The target is a DUF7660 family protein from Streptomycetaceae.

Target sequence: MPQPLNPGDRIPDQDAFAAFLARLHEDCRQRGDQWENVTLERFLEALAAWVSTGPAWYECNLQEPLPSDGNWTYLAHALMAATMYE

Starting antibody Fv, numbered sequentially along its heavy (H:) and light (L:) chains, with target residues left unprefixed: VH: QVQLVQSGSELKKPGASVKVSCKASGYTLTSRIFNWVRQAPGQGLEWMGWIVVYWGMPTYAQGFTGRFVFSLDTSVSTAYLQISSLKAEDTAVYYCARTLRDRNSSSSTREGLSVWGQGTTVTVSS VL: DIQMTQSPSTLSASVGDRVTITCRASQSIDDKLAWYQQKPGKAPKLLIYKASNLYSGVPSRFSGSGSGTEFTLTISSLQPDDFATYYCQQLYLVFRTFGQGTKLEIK

Predicted starting complex, target first:
């Protein structure tokens, strides 16, 4: 099954982000029992922790500075991380 | 009970590469993240990063974003650490570690590393 | 990054003593702290998670406390088996960091 976001993927605009959300939602529907963070509380906790790590993760792990404007790729990474990050 | 069994010690020359394996057994993928931790001789523990099994996506700590590659082979429940262009300062014990999630625990997502491999000593000398 | 500073670096104590090791975070980490014990040549073992929760199989003489930036590991009555190096680790951010370690020497 394809991942909602593969390494190197870009989410350039709102339409692409909406499509990413639909893929992530479908992954939750089909394989959500394999997600670490399936309750709203756990998901929000993981999302906050990942976002608090902030630009450093993006710069270290994607080898790019965090974009200063419309940041849909960053948001997609944050949401995908929130499903699994402990 | 989850066990992590690592590959044997390695003696390498500068410039070579090494690939350390960490095979999981016991509960099937109850922890969804493999952590890598380094300990240089006489030094403390250093978190190198992790790889998320479900997405196959690594996260590297600062200082480990170049010559270090985490990977998985889920068909044999094994995680790998590859270090290229070895330097003398890469001499260390390398551990893999996982959180063992207690199904009876509350919903905390940030528990400690409860299961550790035995460690793999990599020695880099000329 | 969150820096974790342990004190003391080395602690000498006798069997039966009550000992306390401290760990300070450079910013609040709520209760997202773990303590580990490591003996020479062995992998670390988890003692405490979420600042105060005793991990399964760990003797009850071990306890943890604290929140925010200040944390302590206490051994209420030191035993010979407790000779080891102790590490704290913050799990608040994705980039986990360990303290530098505290070597506990018996006698």
């Amino acid at each position: 099954m394809p991942q909602p976001l593969n390494p190197g993927d870009r989410i350039p605009d709102q339409d692409a982000f909406a499509a990413f959300l639909a893929r992530l939602h479908e992954d939750c529907r089909q394989r959500g029992d394999q997600w670490e963070n399936v309750t709203l509380e756990r998901f929000l906790e993981a999302l906050a922790a990942w976002v608090s790590t902030g630009p450093a993760w993006y710069e270290c792990n994607l080898q790019e500075p965090l974009p200063s404007d419309g940041n849909w790729t960053y948001l997609a990474h944050a949401l995908m991380a929130a499903t699994m990050y402990e | 009970q989850v066990q992590l069994v690592q590959s044997g010690s390695e003696l390498k020359k500068p410039g070579a590469s090494v690939k350390v394996s960490c095979k999981a057994s016991g509960y099937t993928l109850t922890s969804r993240i493999f952590n890598w931790v380094r300990q240089a001789p006489g030094q403390g523990l250093e978190w190198m990063g992790w790889i998320v099994v479900y997405w196959g996506m690594p996260t590297y700590a600062q200082g480990f974003t170049g010559r270090f590659v985490f990977s998985l082979d889920t068909s044999v429940s094994t995680a790998y650490l590859q270090i290229s262009s070895l330097k003398a300062e890469d001499t260390a014990v390398y551990y893999c570690a996982r959180t063992l999630r207690d199904r009876n625990s509350s919903s905390s997502t940030r528990e400690g590393l409860s299961v550790w491999g035995q460690g793999t000593t990599v020695t880099v000398s000329s | 990054d969150i820096q974790m500073t342990q004190s003391p670096s080395t602690l000498s104590a006798s069997v039966g003593d009550r000992v306390t090791i401290t760990c300070r975070a450079s910013q609040s980490i709520d209760d997202k702290l773990a303590w580990y014990q490591q003996k020479p040549g062995k992998a670390p073992k988890l003692l405490i998670y979420k600042a105060s929760n005793l991990y399964s199989g760990v003797p009850s003489r071990f306890s943890g406390s604290g929140s925010g930036t200040e944390f302590t590991l206490t051994i209420s009555s030191l035993q010979p088996d407790d000779f080891a190096t102790y590490y704290c680790q913050q799990l608040y951010l994705v980039f986990r960091t360990f303290g530098q370690g505290t070597k506990l020497e018996i006698k």

All structures and effects on binding described here were predicted by a computer model, not measured.

The first variant, L:L93→N, was predicted to be harmless. This CDR-L3 leucine lay against S52 on a target helix, and the asparagine settled against neighboring T53 instead. A polar side chain of similar size apparently served just as well beside these small polar residues. The starting design remained the template.

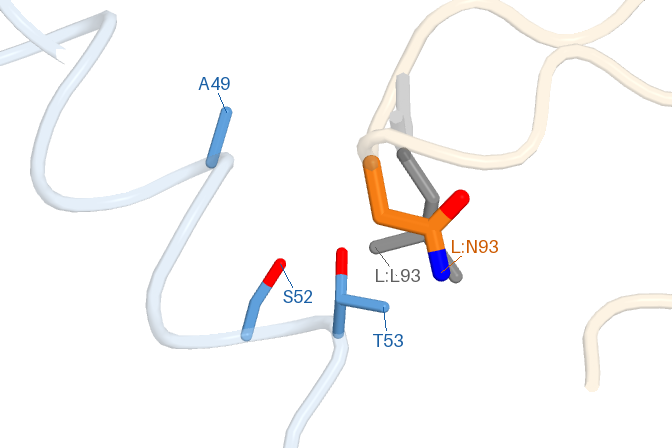
L:L93→N near A49, S52 and T53, with the old side chain in gray, the new one in orange and the target in blue. Here and below, any dashes link polar atoms that lie close in one sampled model; the text goes by what most predictions agree on, which may be fewer bonds.

H:S107→E left computed binding about level. The serine, in CDR-H3, only grazed R42, and the glutamate made no lasting target contact despite its complementary charge. Nearby, H:R101 gained a salt bridge to E86 while H:T109 lost its hydrogen bond to E45. The change was not kept.

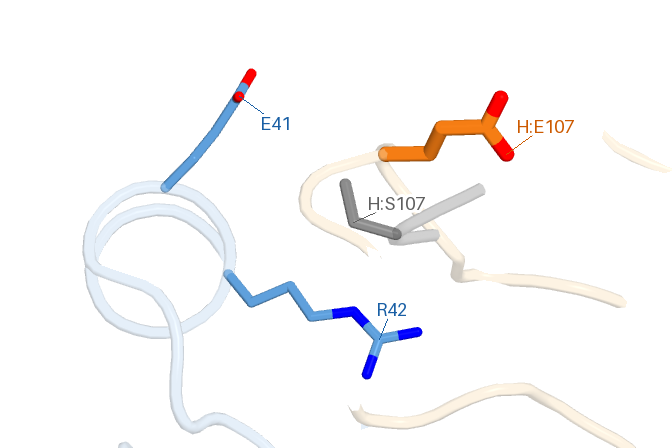
H:S107→E with target residues E41 and R42.

With H:S107→F, the ranking again stayed about the same. The ring brushed R42 just as the serine had, and H:T109 again lost its bond to E45. Neither charge nor bulk found a use here, suggesting a position on the fringe of the interface.

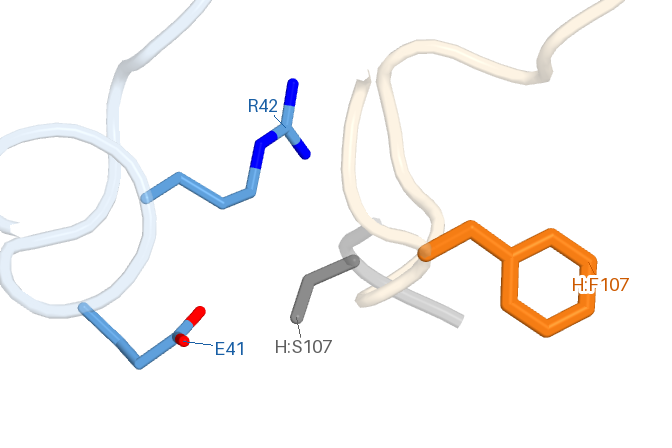
H:S107→F with target residues E41 and R42.

H:S106→R + L:L93→F was predicted to bind more tightly. In CDR-H3, the serine had no consistent partner, whereas the arginine just reached the oppositely charged E41. In CDR-L3, the phenylalanine rested on T53 where the leucine had met S52. H:Y54 also gained a hydrogen bond to W35, while H:T109 let go of R42 and E45. This variant alone could not divide the credit, and both changes entered the template.

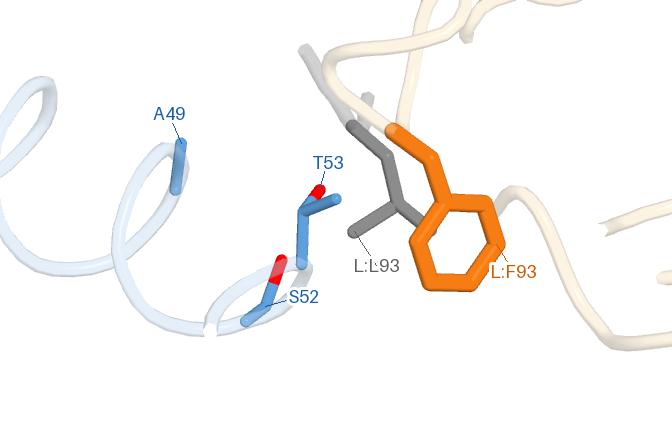
L:L93→F with target residues A49, S52 and T53.

Computed binding went up with H:I33→T. In CDR-H1, the isoleucine had lightly touched M84, and the threonine lightly touched E86, the target's terminal residue. A small hydroxyl-bearing side chain plausibly suits that acidic neighbor better than a hydrocarbon does. The backbone of L:Y92 also gained a hydrogen bond to Y85, and L:F93 met S52. This became the template.

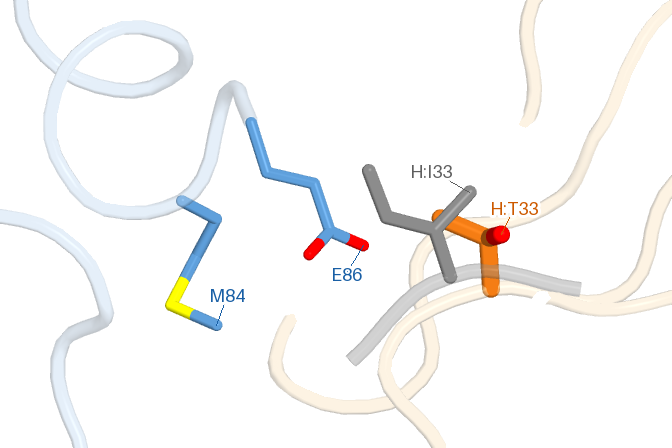
H:I33→T with target residues M84 and E86.

H:S107→V + L:Y92→L was expected to be a much weaker binder. The valine skimmed R42, much as the serine had. In CDR-L3, the leucine kept the backbone hydrogen bond to Y85 but lost the tyrosine's contact with A49. The earlier tolerance at H:107 casts suspicion on the light-chain change, though the two were not separated. Both were dropped.

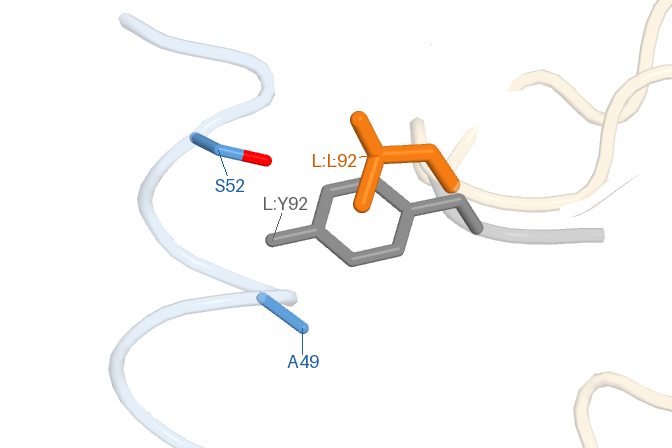
L:Y92→L with target residues A49 and S52.

H:R106→Y ranked worse than the template. It removed a positive charge close to R42 and added a backbone hydrogen bond to that residue, both seemingly favorable, but H:W55 lost its packing against T83. Arginine may be better suited to the acidic residues around R42, such as E41, and it stayed.

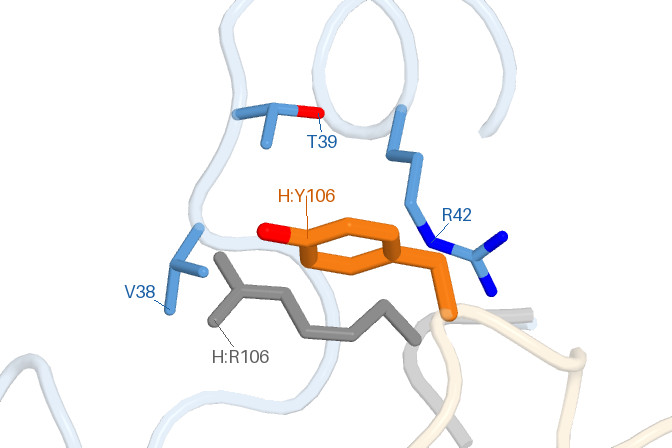
H:R106→Y with target residues V38, T39 and R42.

H:V52→T was predicted to be harmful. Both side chains sat against M84 from CDR-H2, and they have nearly the same shape. The likely cost was putting a hydroxyl in place of a methyl beside the greasy methionine. A new backbone hydrogen bond from H:S105 to R42 did not make up for it.

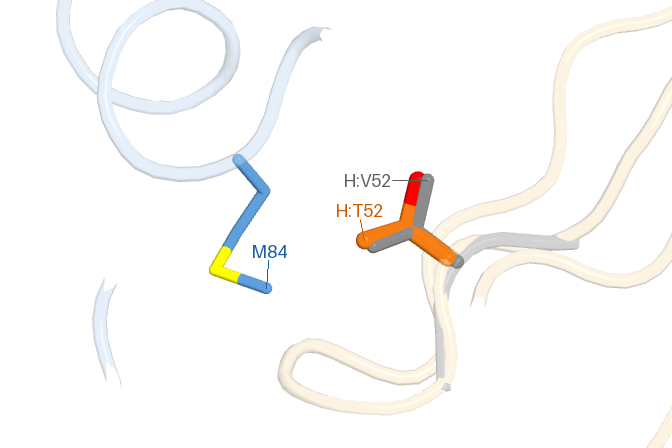
H:V52→T with target residue M84.

Computed binding went down with L:Y92→K. Like the leucine before it, the lysine held the backbone bond to Y85 but gave up A49, and H:R110 also lost its packing against Y85. A flexible, charged chain may have been a poor substitute for the ring at this spot, so the tyrosine was retained.

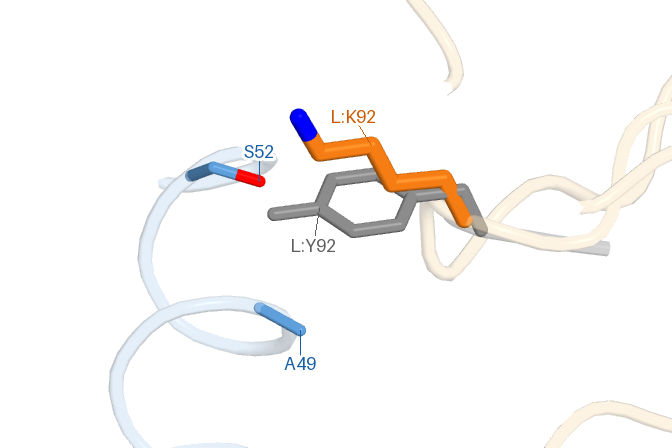
L:Y92→K with target residues A49 and S52.

H:Y54→F was predicted to be harmless. This CDR-H2 tyrosine had hydrogen-bonded to D27, R31 and W35 while nestling among those residues, Q34 and M84. Phenylalanine lost the bonds and the contact with D27 but kept the remaining packing. The ring's fit therefore seemed to matter more than its hydroxyl. With nothing gained, the template kept tyrosine.

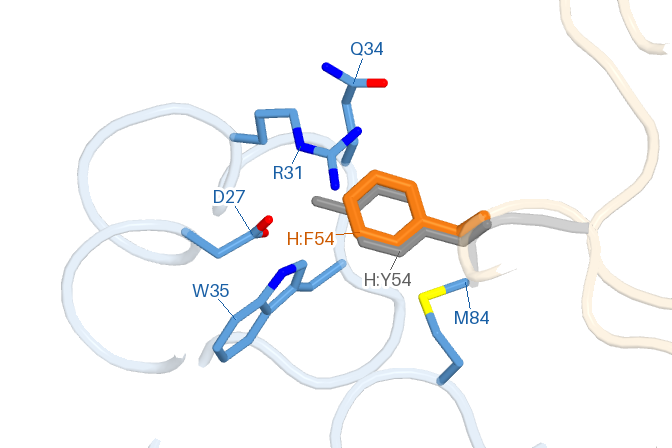
H:Y54→F with target residues D27, R31, Q34, W35 and M84.

H:Y54→W was predicted to bind far more weakly. The larger ring lay against R31, M80 and M84, losing the tyrosine's hydrogen bonds and its contacts with D27, Q34 and W35. Next door, H:W55 lost its hydrogen bonds to Q3 and M80 and its packing against L24. The site appeared to fit a six-membered ring, with anything larger unsettling the neighboring tryptophan.

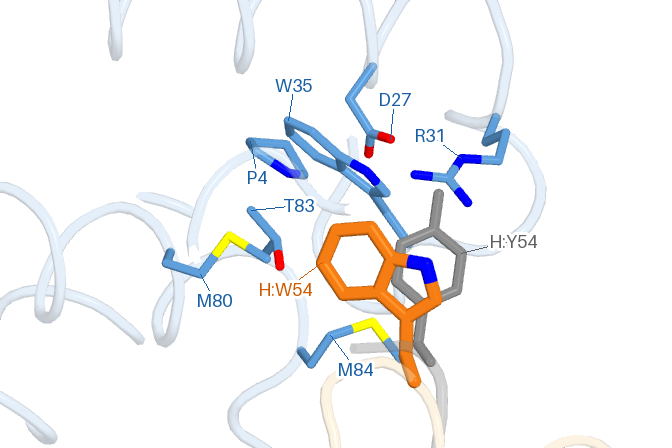
H:Y54→W with target residues including D27, R31, W35, M80 and M84.

H:T33→W + H:Y54→S ranked far worse. The new tryptophan reached M84 and Y85, which the threonine had not, but the serine kept only M84 of the tyrosine's partners. H:W55 also came away from L24 and T83. Emptying the ring's site is a plausible cause, although crowding at H:33 could have contributed. Neither change was kept.

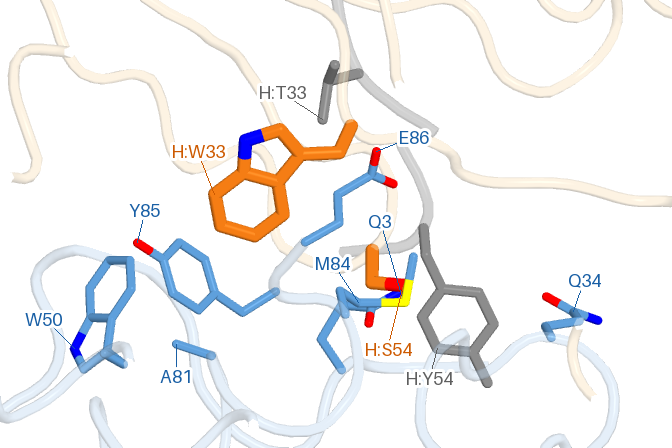
H:T33→W + H:Y54→S with target residues including Q34, M84, Y85 and E86.

H:R32→D + H:T59→A was expected to be a weaker binder. In CDR-H1, the arginine had formed a salt bridge with E36, while the aspartate, sharing that glutamate's charge, found no partner. In CDR-H2, the threonine had hydrogen-bonded to and leaned on W57, whereas the alanine only brushed W50, W57 and N61. Either loss could explain the decline, and the template stood.

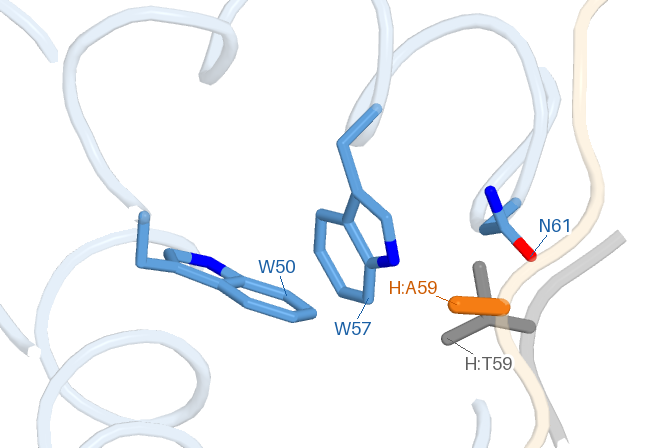
H:T59→A with target residues W50, W57 and N61.

L:L91→V was predicted to be harmful. Both residues made only glancing contact with Y85 from CDR-L3, and nothing else changed at the interface, so the contacts do not explain the result. The leucine, which was kept, may help support the loop.

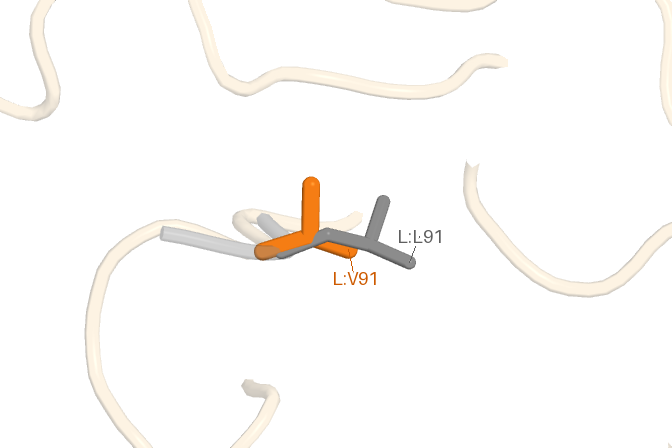
L:L91→V, with no target residue close enough to be drawn.

Computed binding fell with L:F93→L, a return to the starting residue. Both side chains lay against S52, but with leucine the backbone of L:Y92 lost its hydrogen bond to Y85. This isolated the phenylalanine as useful in this template, perhaps because its ring helped position CDR-L3.

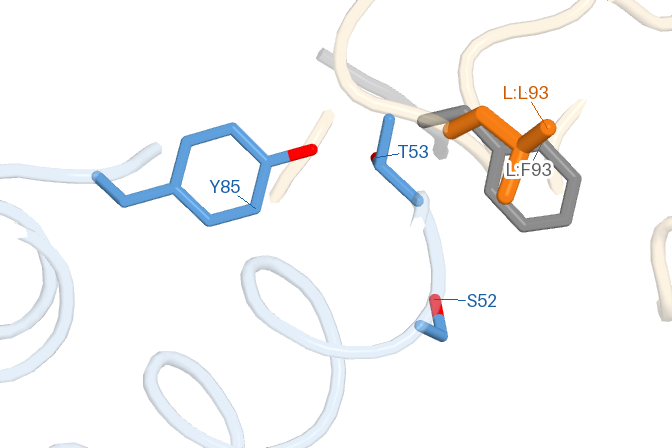
L:F93→L with target residues S52, T53 and Y85.

H:V52→I was predicted to bind more tightly. Isoleucine kept the valine's contact with M84 and added a little nonpolar bulk, while H:M57 moved from N6 and P7 to W50, W57 and A81. Together with the earlier threonine result, this suggested that M84 favors a snug hydrophobic partner. The variant became the template.

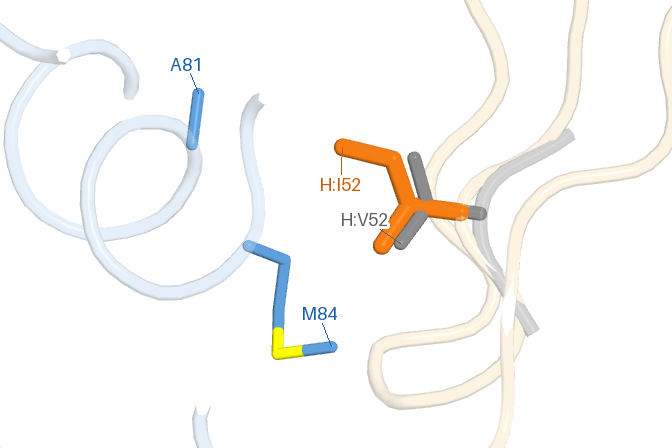
H:V52→I with target residues A81 and M84.

H:F34→I made no real difference to computed binding. Neither residue at this CDR-H1 position had a persistent target contact. Around E86, H:T99 gained a hydrogen bond and H:T109 lost its packing, shifts that may have offset each other. The change was not kept.

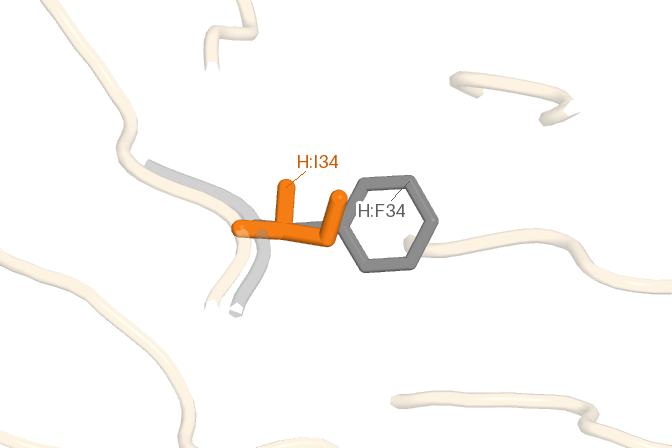
H:F34→I, with no target residue close enough to be drawn.

L:Y92→Q was predicted to be harmless. In this template the tyrosine only skimmed A49, S52 and Y85, and the glutamine did the same. An aromatic ring was thus not essential here, though the earlier leucine and lysine had been tried when the tyrosine was more engaged. The template was unchanged.

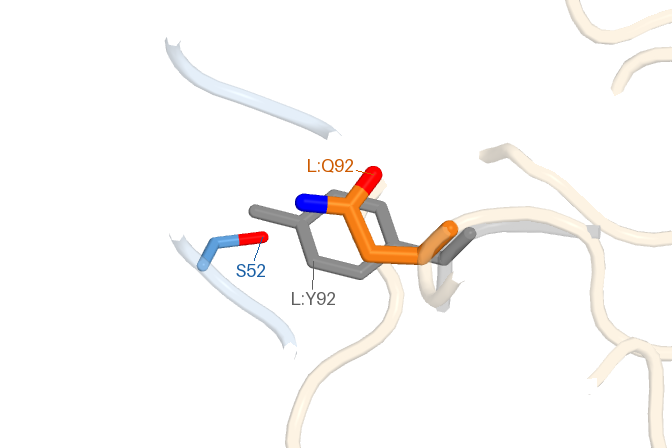
L:Y92→Q with target residue S52.

The best design overall carried H:I33→T + H:V52→I + H:S106→R + L:L93→F. It ranked far better than the start, and its interface was predicted with confidence.

Final sequence: VH: QVQLVQSGSELKKPGASVKVSCKASGYTLTSRTFNWVRQAPGQGLEWMGWIIVYWGMPTYAQGFTGRFVFSLDTSVSTAYLQISSLKAEDTAVYYCARTLRDRNSRSSTREGLSVWGQGTTVTVSS VL: DIQMTQSPSTLSASVGDRVTITCRASQSIDDKLAWYQQKPGKAPKLLIYKASNLYSGVPSRFSGSGSGTEFTLTISSLQPDDFATYYCQQLYFVFRTFGQGTKLEIK

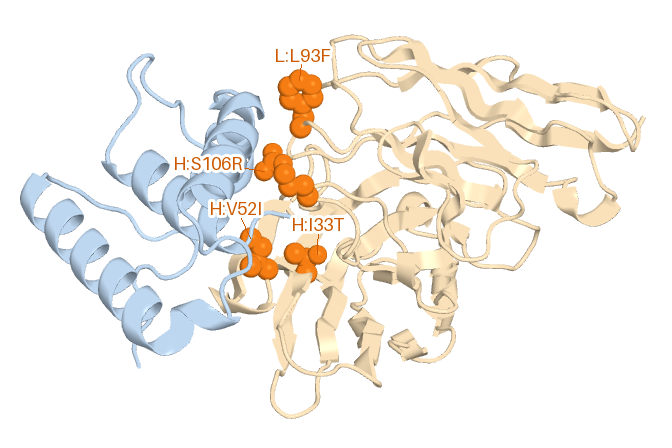
The final complex, with the target in pale blue, the binder in pale orange and the side chains that differ from the start as orange spheres.

Against this target, the predictions favor a closely fitted, largely hydrophobic CDR-H2. That means isoleucine at H:52 against M84, and tyrosine or phenylalanine at H:54 among R31, Q34 and W35. In the final model, H:W55 lay among P4, L24, M80 and T83, H:W50 met Y85, and H:M57 and H:T59 engaged the target's W57. From CDR-L3, L:V94 and L:F95 covered the helix running from W50 to W57, with phenylalanine preferred to leucine at L:93. Of these, H:W50, H:W55, H:M57, L:V94 and L:F95 were never varied, so their importance rests on modelled contacts alone.

Around that core, the predictions favor polar partners for the target's acidic residues. In the final model, the small H:T33 hydrogen-bonded to E86, and L:R96 bonded to Y85 and the E86 backbone. H:R101, H:R106 and H:R110 formed salt bridges with E36, E41 and E45, respectively.

The predictions argue against tryptophan at H:54, a polar residue at H:52, tyrosine at H:106, valine at L:91 and lysine at L:92. Serine at H:54, tryptophan at H:33, aspartate at H:32, alanine at H:59, valine at H:107 and leucine at L:92 also call for caution, although each was tried only as part of a pair.